Scientist: An exposed leucine stands out on one helix of our target, a bacterial protein of the nucleotidyltransferase substrate binding protein-like family. The target sequence is MSEISIEPLKLTIAALEQGLSEHEQYPQLLTVRDGVIQRFEIAMDVSRQLLIRVLKEVFFIEEASARKDTFREAAQVGLFADVEAWLGYLAARNRTSHTYDSAIADQVFAHIPSFLPDARDLYQRLLRHVA

The binder is a nanobody, and its starting sequence is QVQLQESGGGLVQAGGSLRLSCAASGSTISRYLMGWYRQAPGKLRELVAAIFPNGFTLYADSVKGRFTISRDNAKNTVYLQMNSLKAEDTAVYYCNAWDLETGTGDEYWGQGTQVTVSS

Backbone model:
């Protein structure tokens, strides 16, 4: 149990980059927008899973019962610069089940351009602890 | 616990095609991030293609337009269709799976299948 792989986060970041590039080419296509939102959902889920595992195995902090407490604990050990931004991403991720409503989809989508560099920052910080 | 078994490798002439298969057992892979990697002698293992649970795909630039990753969840199998093969594609090809569903982040590798492209 000594090895934690952060490759899934790298791949989800690459998938988001591809999706945002596609959206730039086809901004009117709702299927492209919705595809980007799905990639954001996956990236947030991967981020949370990695945080739970790193907190437990590297920092000896057991899994919190509330998802937002996992992000707060990660910030306390230095995995984020801006925990309030990440709590905003978590709130947006929690709304992805309602993105059949186009207004909600647009609200969720608006978080994603700022999420991408923050996800890259998380990836780099995780490398320092697990690589 | 997932076991991955690659098949479909072999010797093929440049310009030819092969289809690799990765059969999974021990768990359903429908919610896994699946990938094909390759390693040529004296080189580092590199990503070839990945497919996400929702169907999105990524490709290395060197294979874009020539290779296609796909999955058949009913058969618990992932495929790599390799067309217009080049000598540079000669490598051992490995199937990889990342469990995104259970929160463990566990990674699984197959044993690999040799692909050799003759000119």

Numbering each chain sequentially, with no antibody scheme, how do the two meet?

Colleague: All the structures and binding effects here come from computation, not experiment. That leucine is the target's Leu11, surrounded by the binder's Leu33, Leu47, Phe52 and Leu58. The binder's Trp98 rests on Pro8 and its Phe56 on Arg39, while its Tyr37 hydrogen bonds to Glu7 and its Leu100 backbone to Gln49. This design is our first baseline.

Scientist: What does changing the binder's Thr104 to Ser, in CDR3, do?

Colleague: Predicted affinity is about the same. Either side chain only grazes the target's Arg53, so threonine's extra methyl group seems to contribute little. The baseline stays.

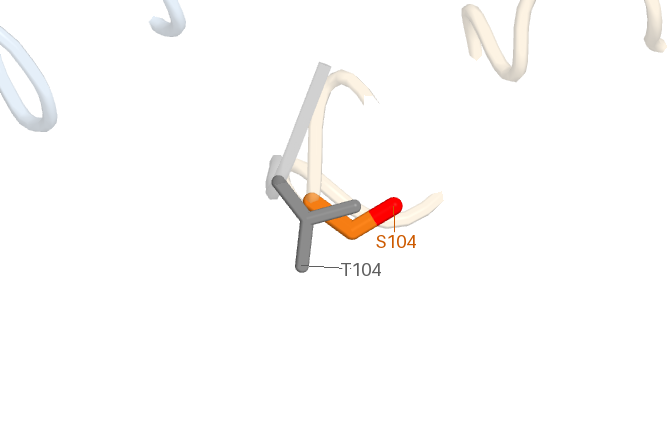
Thr104 to Ser, with the old side chain gray and the new one orange; target residues, blue in the close-ups, are too distant to appear here. Throughout, dashed lines are the polar contacts of just the one model drawn; the text goes by what most predictions agree on, which may be fewer bonds.

Scientist: And Phe56 to Leu, in CDR2?

Colleague: That variant is predicted to bind more weakly. Phenylalanine lies against the target's Arg39, whereas leucine meets Ile42 in a shifted pose. Some new contacts form, but the binder's Phe52 loses Leu11 and Ala15, and its Leu58 loses Ala14. A flat ring probably suits the long arginine side chain better, and Phe56 remains.

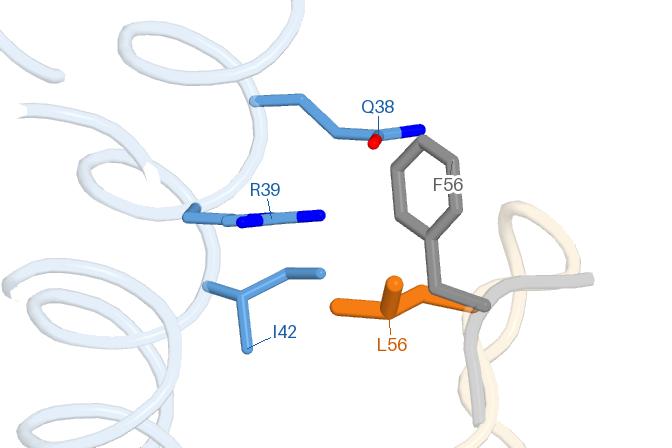
Phe56 to Leu near the target's Gln38, Arg39 and Ile42, with the old binder overlaid on the new pose.

Scientist: How about Asp99 to Gln, in CDR3?

Colleague: It leaves predicted affinity essentially unchanged. Aspartate brushes the target's Gln49, and glutamine makes no lasting contact. The negative charge appears dispensable, but removing it brings no gain, so the edit is not kept.

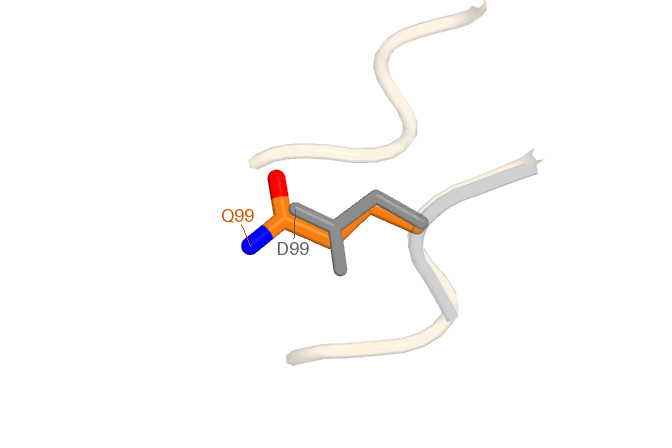
Asp99 to Gln, with no target residue near enough to draw.

Scientist: What about Glu101 to His, in the same loop?

Colleague: Predicted binding holds level. Glutamate only skims the target's Gln49, and histidine finds no stable partner, which suggests a position on the fringe of the interface. We stay with the baseline.

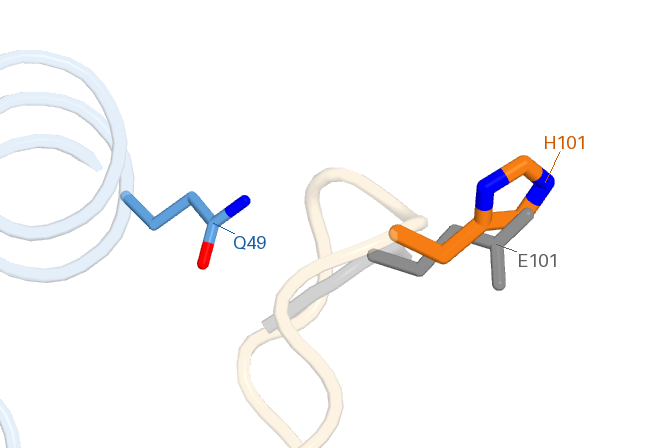
Glu101 to His beside the target's Gln49.

Scientist: What happens with Leu58 to Asp, in CDR2?

Colleague: Predicted affinity falls sharply. Leucine covers the target's Leu11, Ala14 and Ala15, while the aspartate variant cannot be placed reliably, leaving its contacts uncertain. A likely cause is the cost of stripping water from a charged group against a nonpolar patch. Leu58 stays.

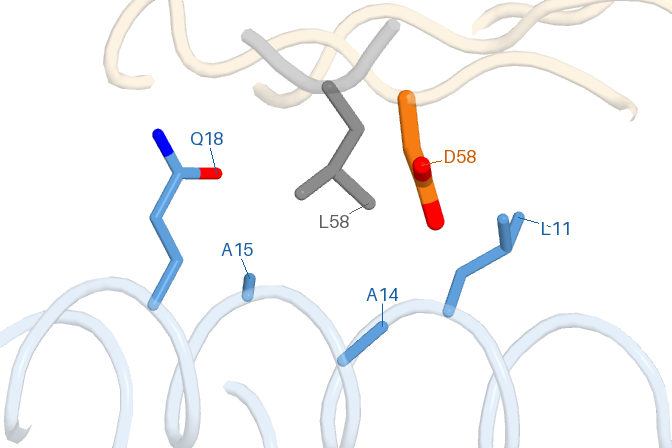
Leu58 to Asp, with the target's Leu11, Ala14, Ala15 and Gln18.

Scientist: And Trp98 to Leu, in CDR3?

Colleague: It is predicted to weaken binding greatly. Tryptophan sits against the target's Pro8, but leucine manages only a glancing touch on Arg53. The binder moves, gaining framework contacts with Ser5, Glu7 and Pro8 while its Phe52 leaves Leu11, Thr12 and Ala15. Aromatic faces pair well with proline rings, and this one may hold the pose in place. We keep tryptophan.

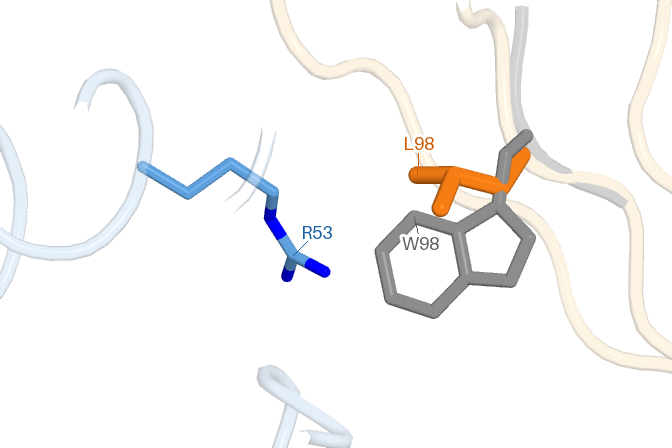
Trp98 to Leu near the target's Arg53, with the old binder overlaid on the new pose.

Scientist: Back in CDR2, what does Leu58 to Met give?

Colleague: A variant predicted to bind more weakly than the baseline. Methionine still reaches the target's Leu11, but trades Ala14 and Ala15 for Thr12. The pose shifts and, despite gains elsewhere, the binder's Leu33 loses Pro8 and its Phe52 loses Leu11 and Thr12. Being nonpolar is apparently not enough, and leucine's branched shape may fit better. The edit is dropped.

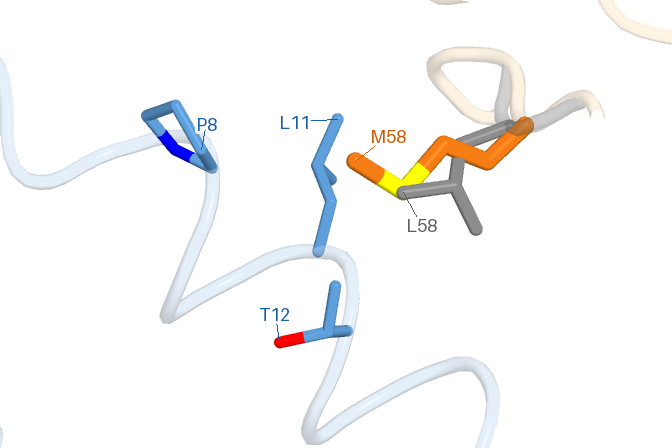
Leu58 to Met by the target's Pro8, Leu11 and Thr12, with the old binder overlaid on the new pose.

Scientist: How does Leu100 to Ser, in CDR3, fare?

Colleague: Predicted affinity falls a long way. The backbone hydrogen bond to the target's Gln49 disappears, and serine makes only faint contact with Asp45, Val46 and Gln49. Serine has the same backbone groups, so leucine's nonpolar bulk presumably helps seat the loop. The baseline stands.

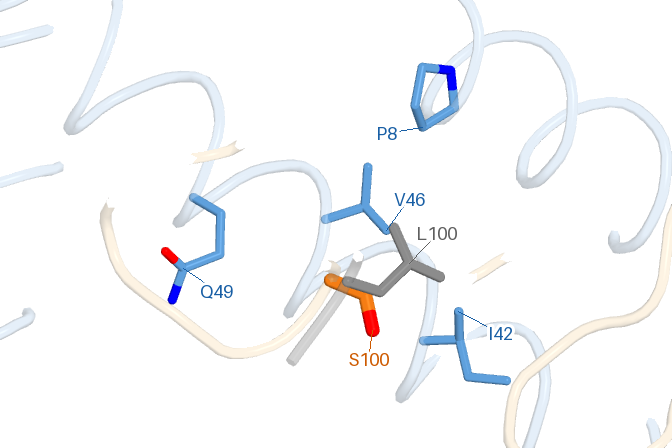
Leu100 to Ser among the target's Pro8, Ile42, Val46 and Gln49.

Scientist: And its neighbour, Glu101 to Lys?

Colleague: Predicted affinity hardly moves. Glutamate's light touch on the target's Gln49 goes, and lysine makes no persistent contact, so even reversing the charge seems to matter little. The binder's Leu100 also loses its backbone bond to Gln49, which suggests that this loss alone cannot explain the Ser100 result. Glu101 stays.

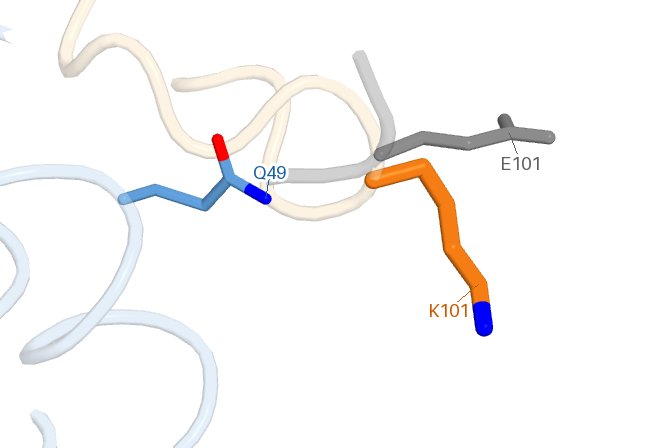
Glu101 to Lys beside the target's Gln49.

Scientist: What comes of Asn54 to Gly, in CDR2?

Colleague: It is predicted to strengthen binding. Asparagine lightly touches the target's Gln38 and Ile42, and glycine only Gln38, so the contacts do not explain the gain. Glycine may ease the turn of the loop, or remove a polar group from beside the nonpolar Ile42. This variant becomes the baseline.

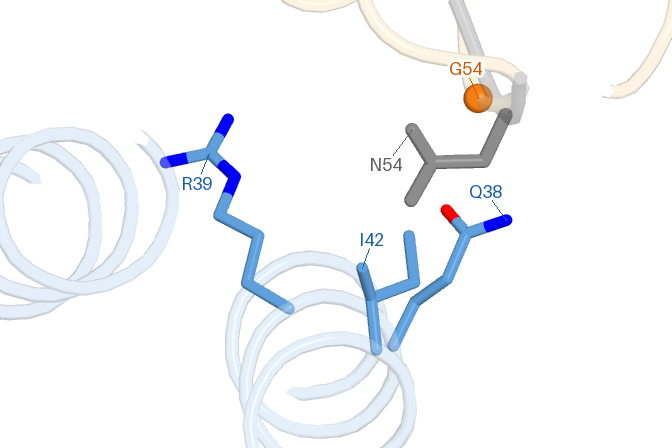
Asn54 to Gly near the target's Gln38, Arg39 and Ile42.

Scientist: With Gly54 in place, what about Gly103 to Arg, in CDR3?

Colleague: Predicted affinity rises. Glycine merely grazes the target's Gln49, whereas arginine lies against Glu63, in a target loop, and forms a salt bridge with it. The binder's Pro53 and Leu100 also gain contact with Ile42, and its Thr104 with Ile52, though Trp98 loses a contact with Ser5. The benefit could come from the charge pair or from a better-seated loop. The baseline now carries Gly54 and Arg103.

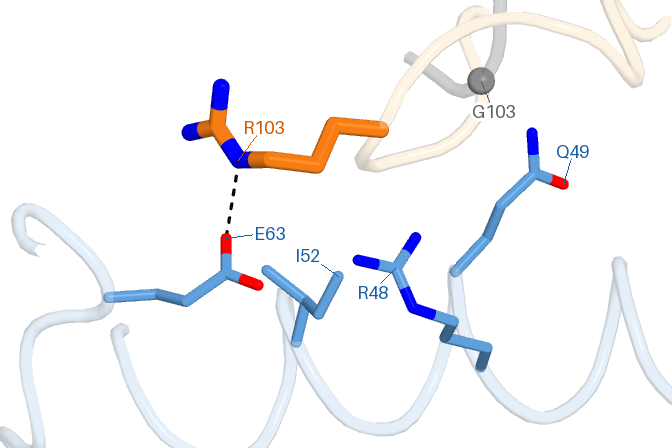
Gly103 to Arg, with the target's Arg48, Gln49, Ile52 and Glu63.

Scientist: What does Leu100 to Arg do on that baseline?

Colleague: The variant is predicted to bind much more weakly. Arginine keeps the contact with the target's Ile42 and the backbone bond to Gln49, and even adds a salt bridge to Asp45. However, it comes close to the target's Arg93. Repulsion, along with partial burial of a charge, plausibly outweighs the new pairing. Leucine is retained.

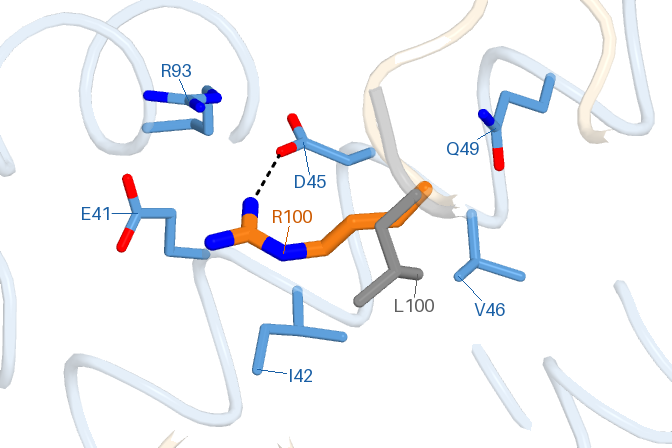
Leu100 to Arg among the target's Glu41, Ile42, Asp45, Val46, Gln49 and Arg93.

Scientist: And Arg103 to Pro, in that same CDR3 loop?

Colleague: Predicted affinity is much as before. The salt bridge to the target's Glu63 is gone, and proline just brushes Arg48, Gln49, Ile52 and Glu63. The charge pair therefore looks unnecessary. Both arginine and proline restrict the backbone more than glycine does, which may be their shared advantage. Arg103 stays in the baseline.

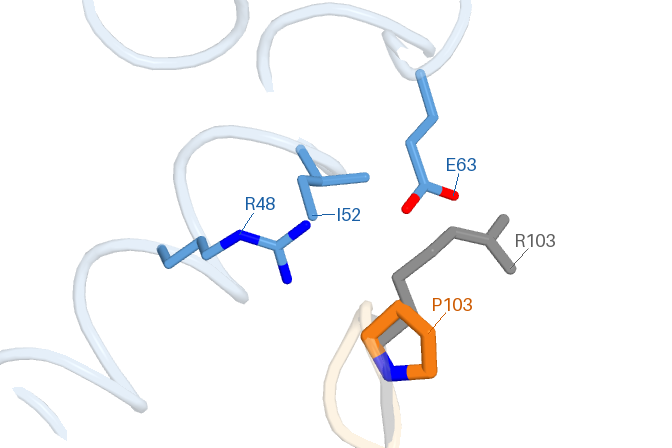
Arg103 to Pro near the target's Arg48, Ile52 and Glu63.

Scientist: How does Trp98 to Arg, at the base of CDR3, turn out?

Colleague: Predicted affinity falls steeply. In this baseline, tryptophan contacts the target's Pro8 and Leu50 and hydrogen bonds to Gln49, and arginine keeps only Pro8. The binder's Leu33 also loses Leu11, and its Thr104 and Gly105 lose their backbone bonds to Arg53. Neither leucine nor arginine stands in for the broad indole ring, which seems to support the surrounding interface. Trp98 remains.

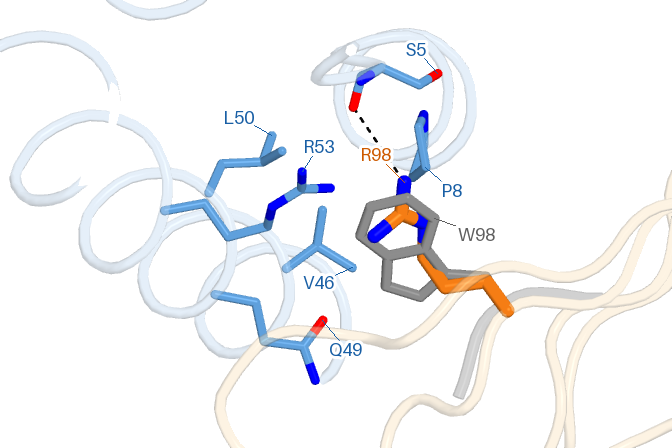
Trp98 to Arg, with the target's Ser5, Pro8, Val46, Gln49, Leu50 and Arg53.

Scientist: What about Leu100 to Phe, further along that loop?

Colleague: That edit is predicted to weaken binding. Phenylalanine preserves the contacts with the target's Ile42 and Gln49 and adds Val46. Yet the binder's Phe52 loses Ile42, and backbone bonds from Asp99 to Gln49 and from Thr104 to Arg53 vanish. The ring may crowd its neighbours, though it costs less than serine or arginine. We keep leucine.

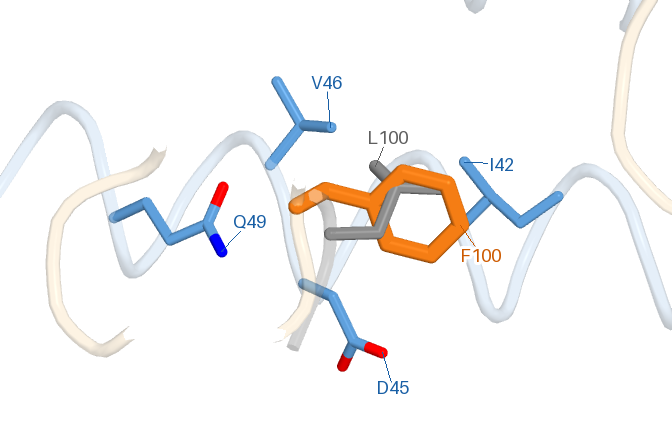
Leu100 to Phe by the target's Ile42, Asp45, Val46 and Gln49.

Scientist: And Ala50 to Phe, in CDR2?

Colleague: It is predicted to bind far more weakly. Alanine only just reaches the target's Leu11, while phenylalanine presses on Pro8 and the pose shifts. New contacts appear, but the binder's Leu33 loses Pro8 and Leu11, and its Tyr37 no longer lies against Glu7. There is probably too little room for a ring here, and the baseline is unchanged.

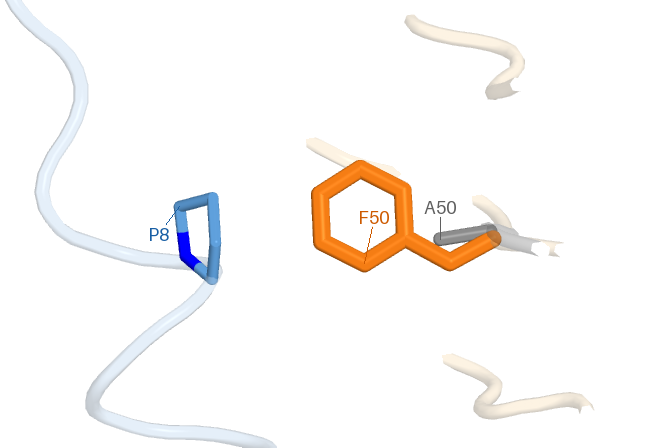
Ala50 to Phe near the target's Pro8, with the old binder overlaid on the new pose.

Scientist: Which design is best overall?

Colleague: The one combining Asn54 to Gly with Gly103 to Arg. It is predicted to bind far more tightly than the starting design, and its interface is modelled with confidence. Its sequence is QVQLQESGGGLVQAGGSLRLSCAASGSTISRYLMGWYRQAPGKLRELVAAIFPGGFTLYADSVKGRFTISRDNAKNTVYLQMNSLKAEDTAVYYCNAWDLETRTGDEYWGQGTQVTVSS

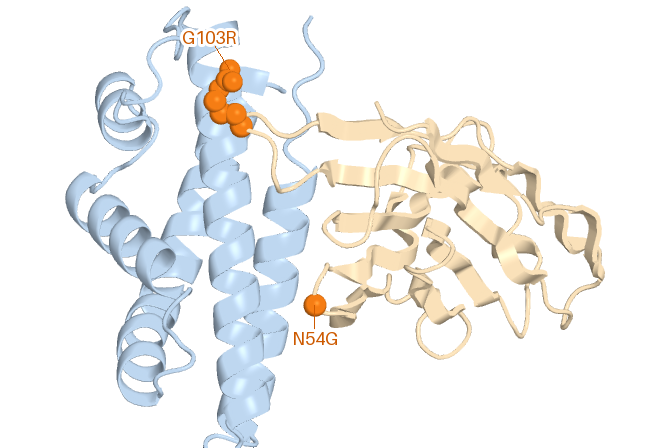
The whole final complex, with the target pale blue, the binder pale orange and the side chains that differ from the start as orange spheres.

Scientist: So what does this target want from a binder?

Colleague: The predictions favor a close nonpolar fit around the target's Pro8, Leu11, Ala14, Ala15 and Ile42. On the binder, Leu33, Leu47, Phe52 and Leu58 enclose Leu11, and Tyr37 hydrogen bonds to Glu7, although of these only Leu58 is tested by edits. The preferred side chains are branched, nonpolar leucine at 58 and 100, an aromatic ring at 56 against the target's Arg39, and tryptophan at 98 against Pro8 and Leu50. The CDR3 backbone adds hydrogen bonds to the target's Gln49 and Arg53.

Small residues are favored at binder positions 50 and 54, and arginine or proline over glycine at 103. Positions 99, 101 and 104 tolerate the substitutions tried. The things to avoid are charge at 58, 98 or 100, smaller side chains at 56, 98 or 100, and extra bulk at 50 or 100, even when the edit brings a new contact or salt bridge.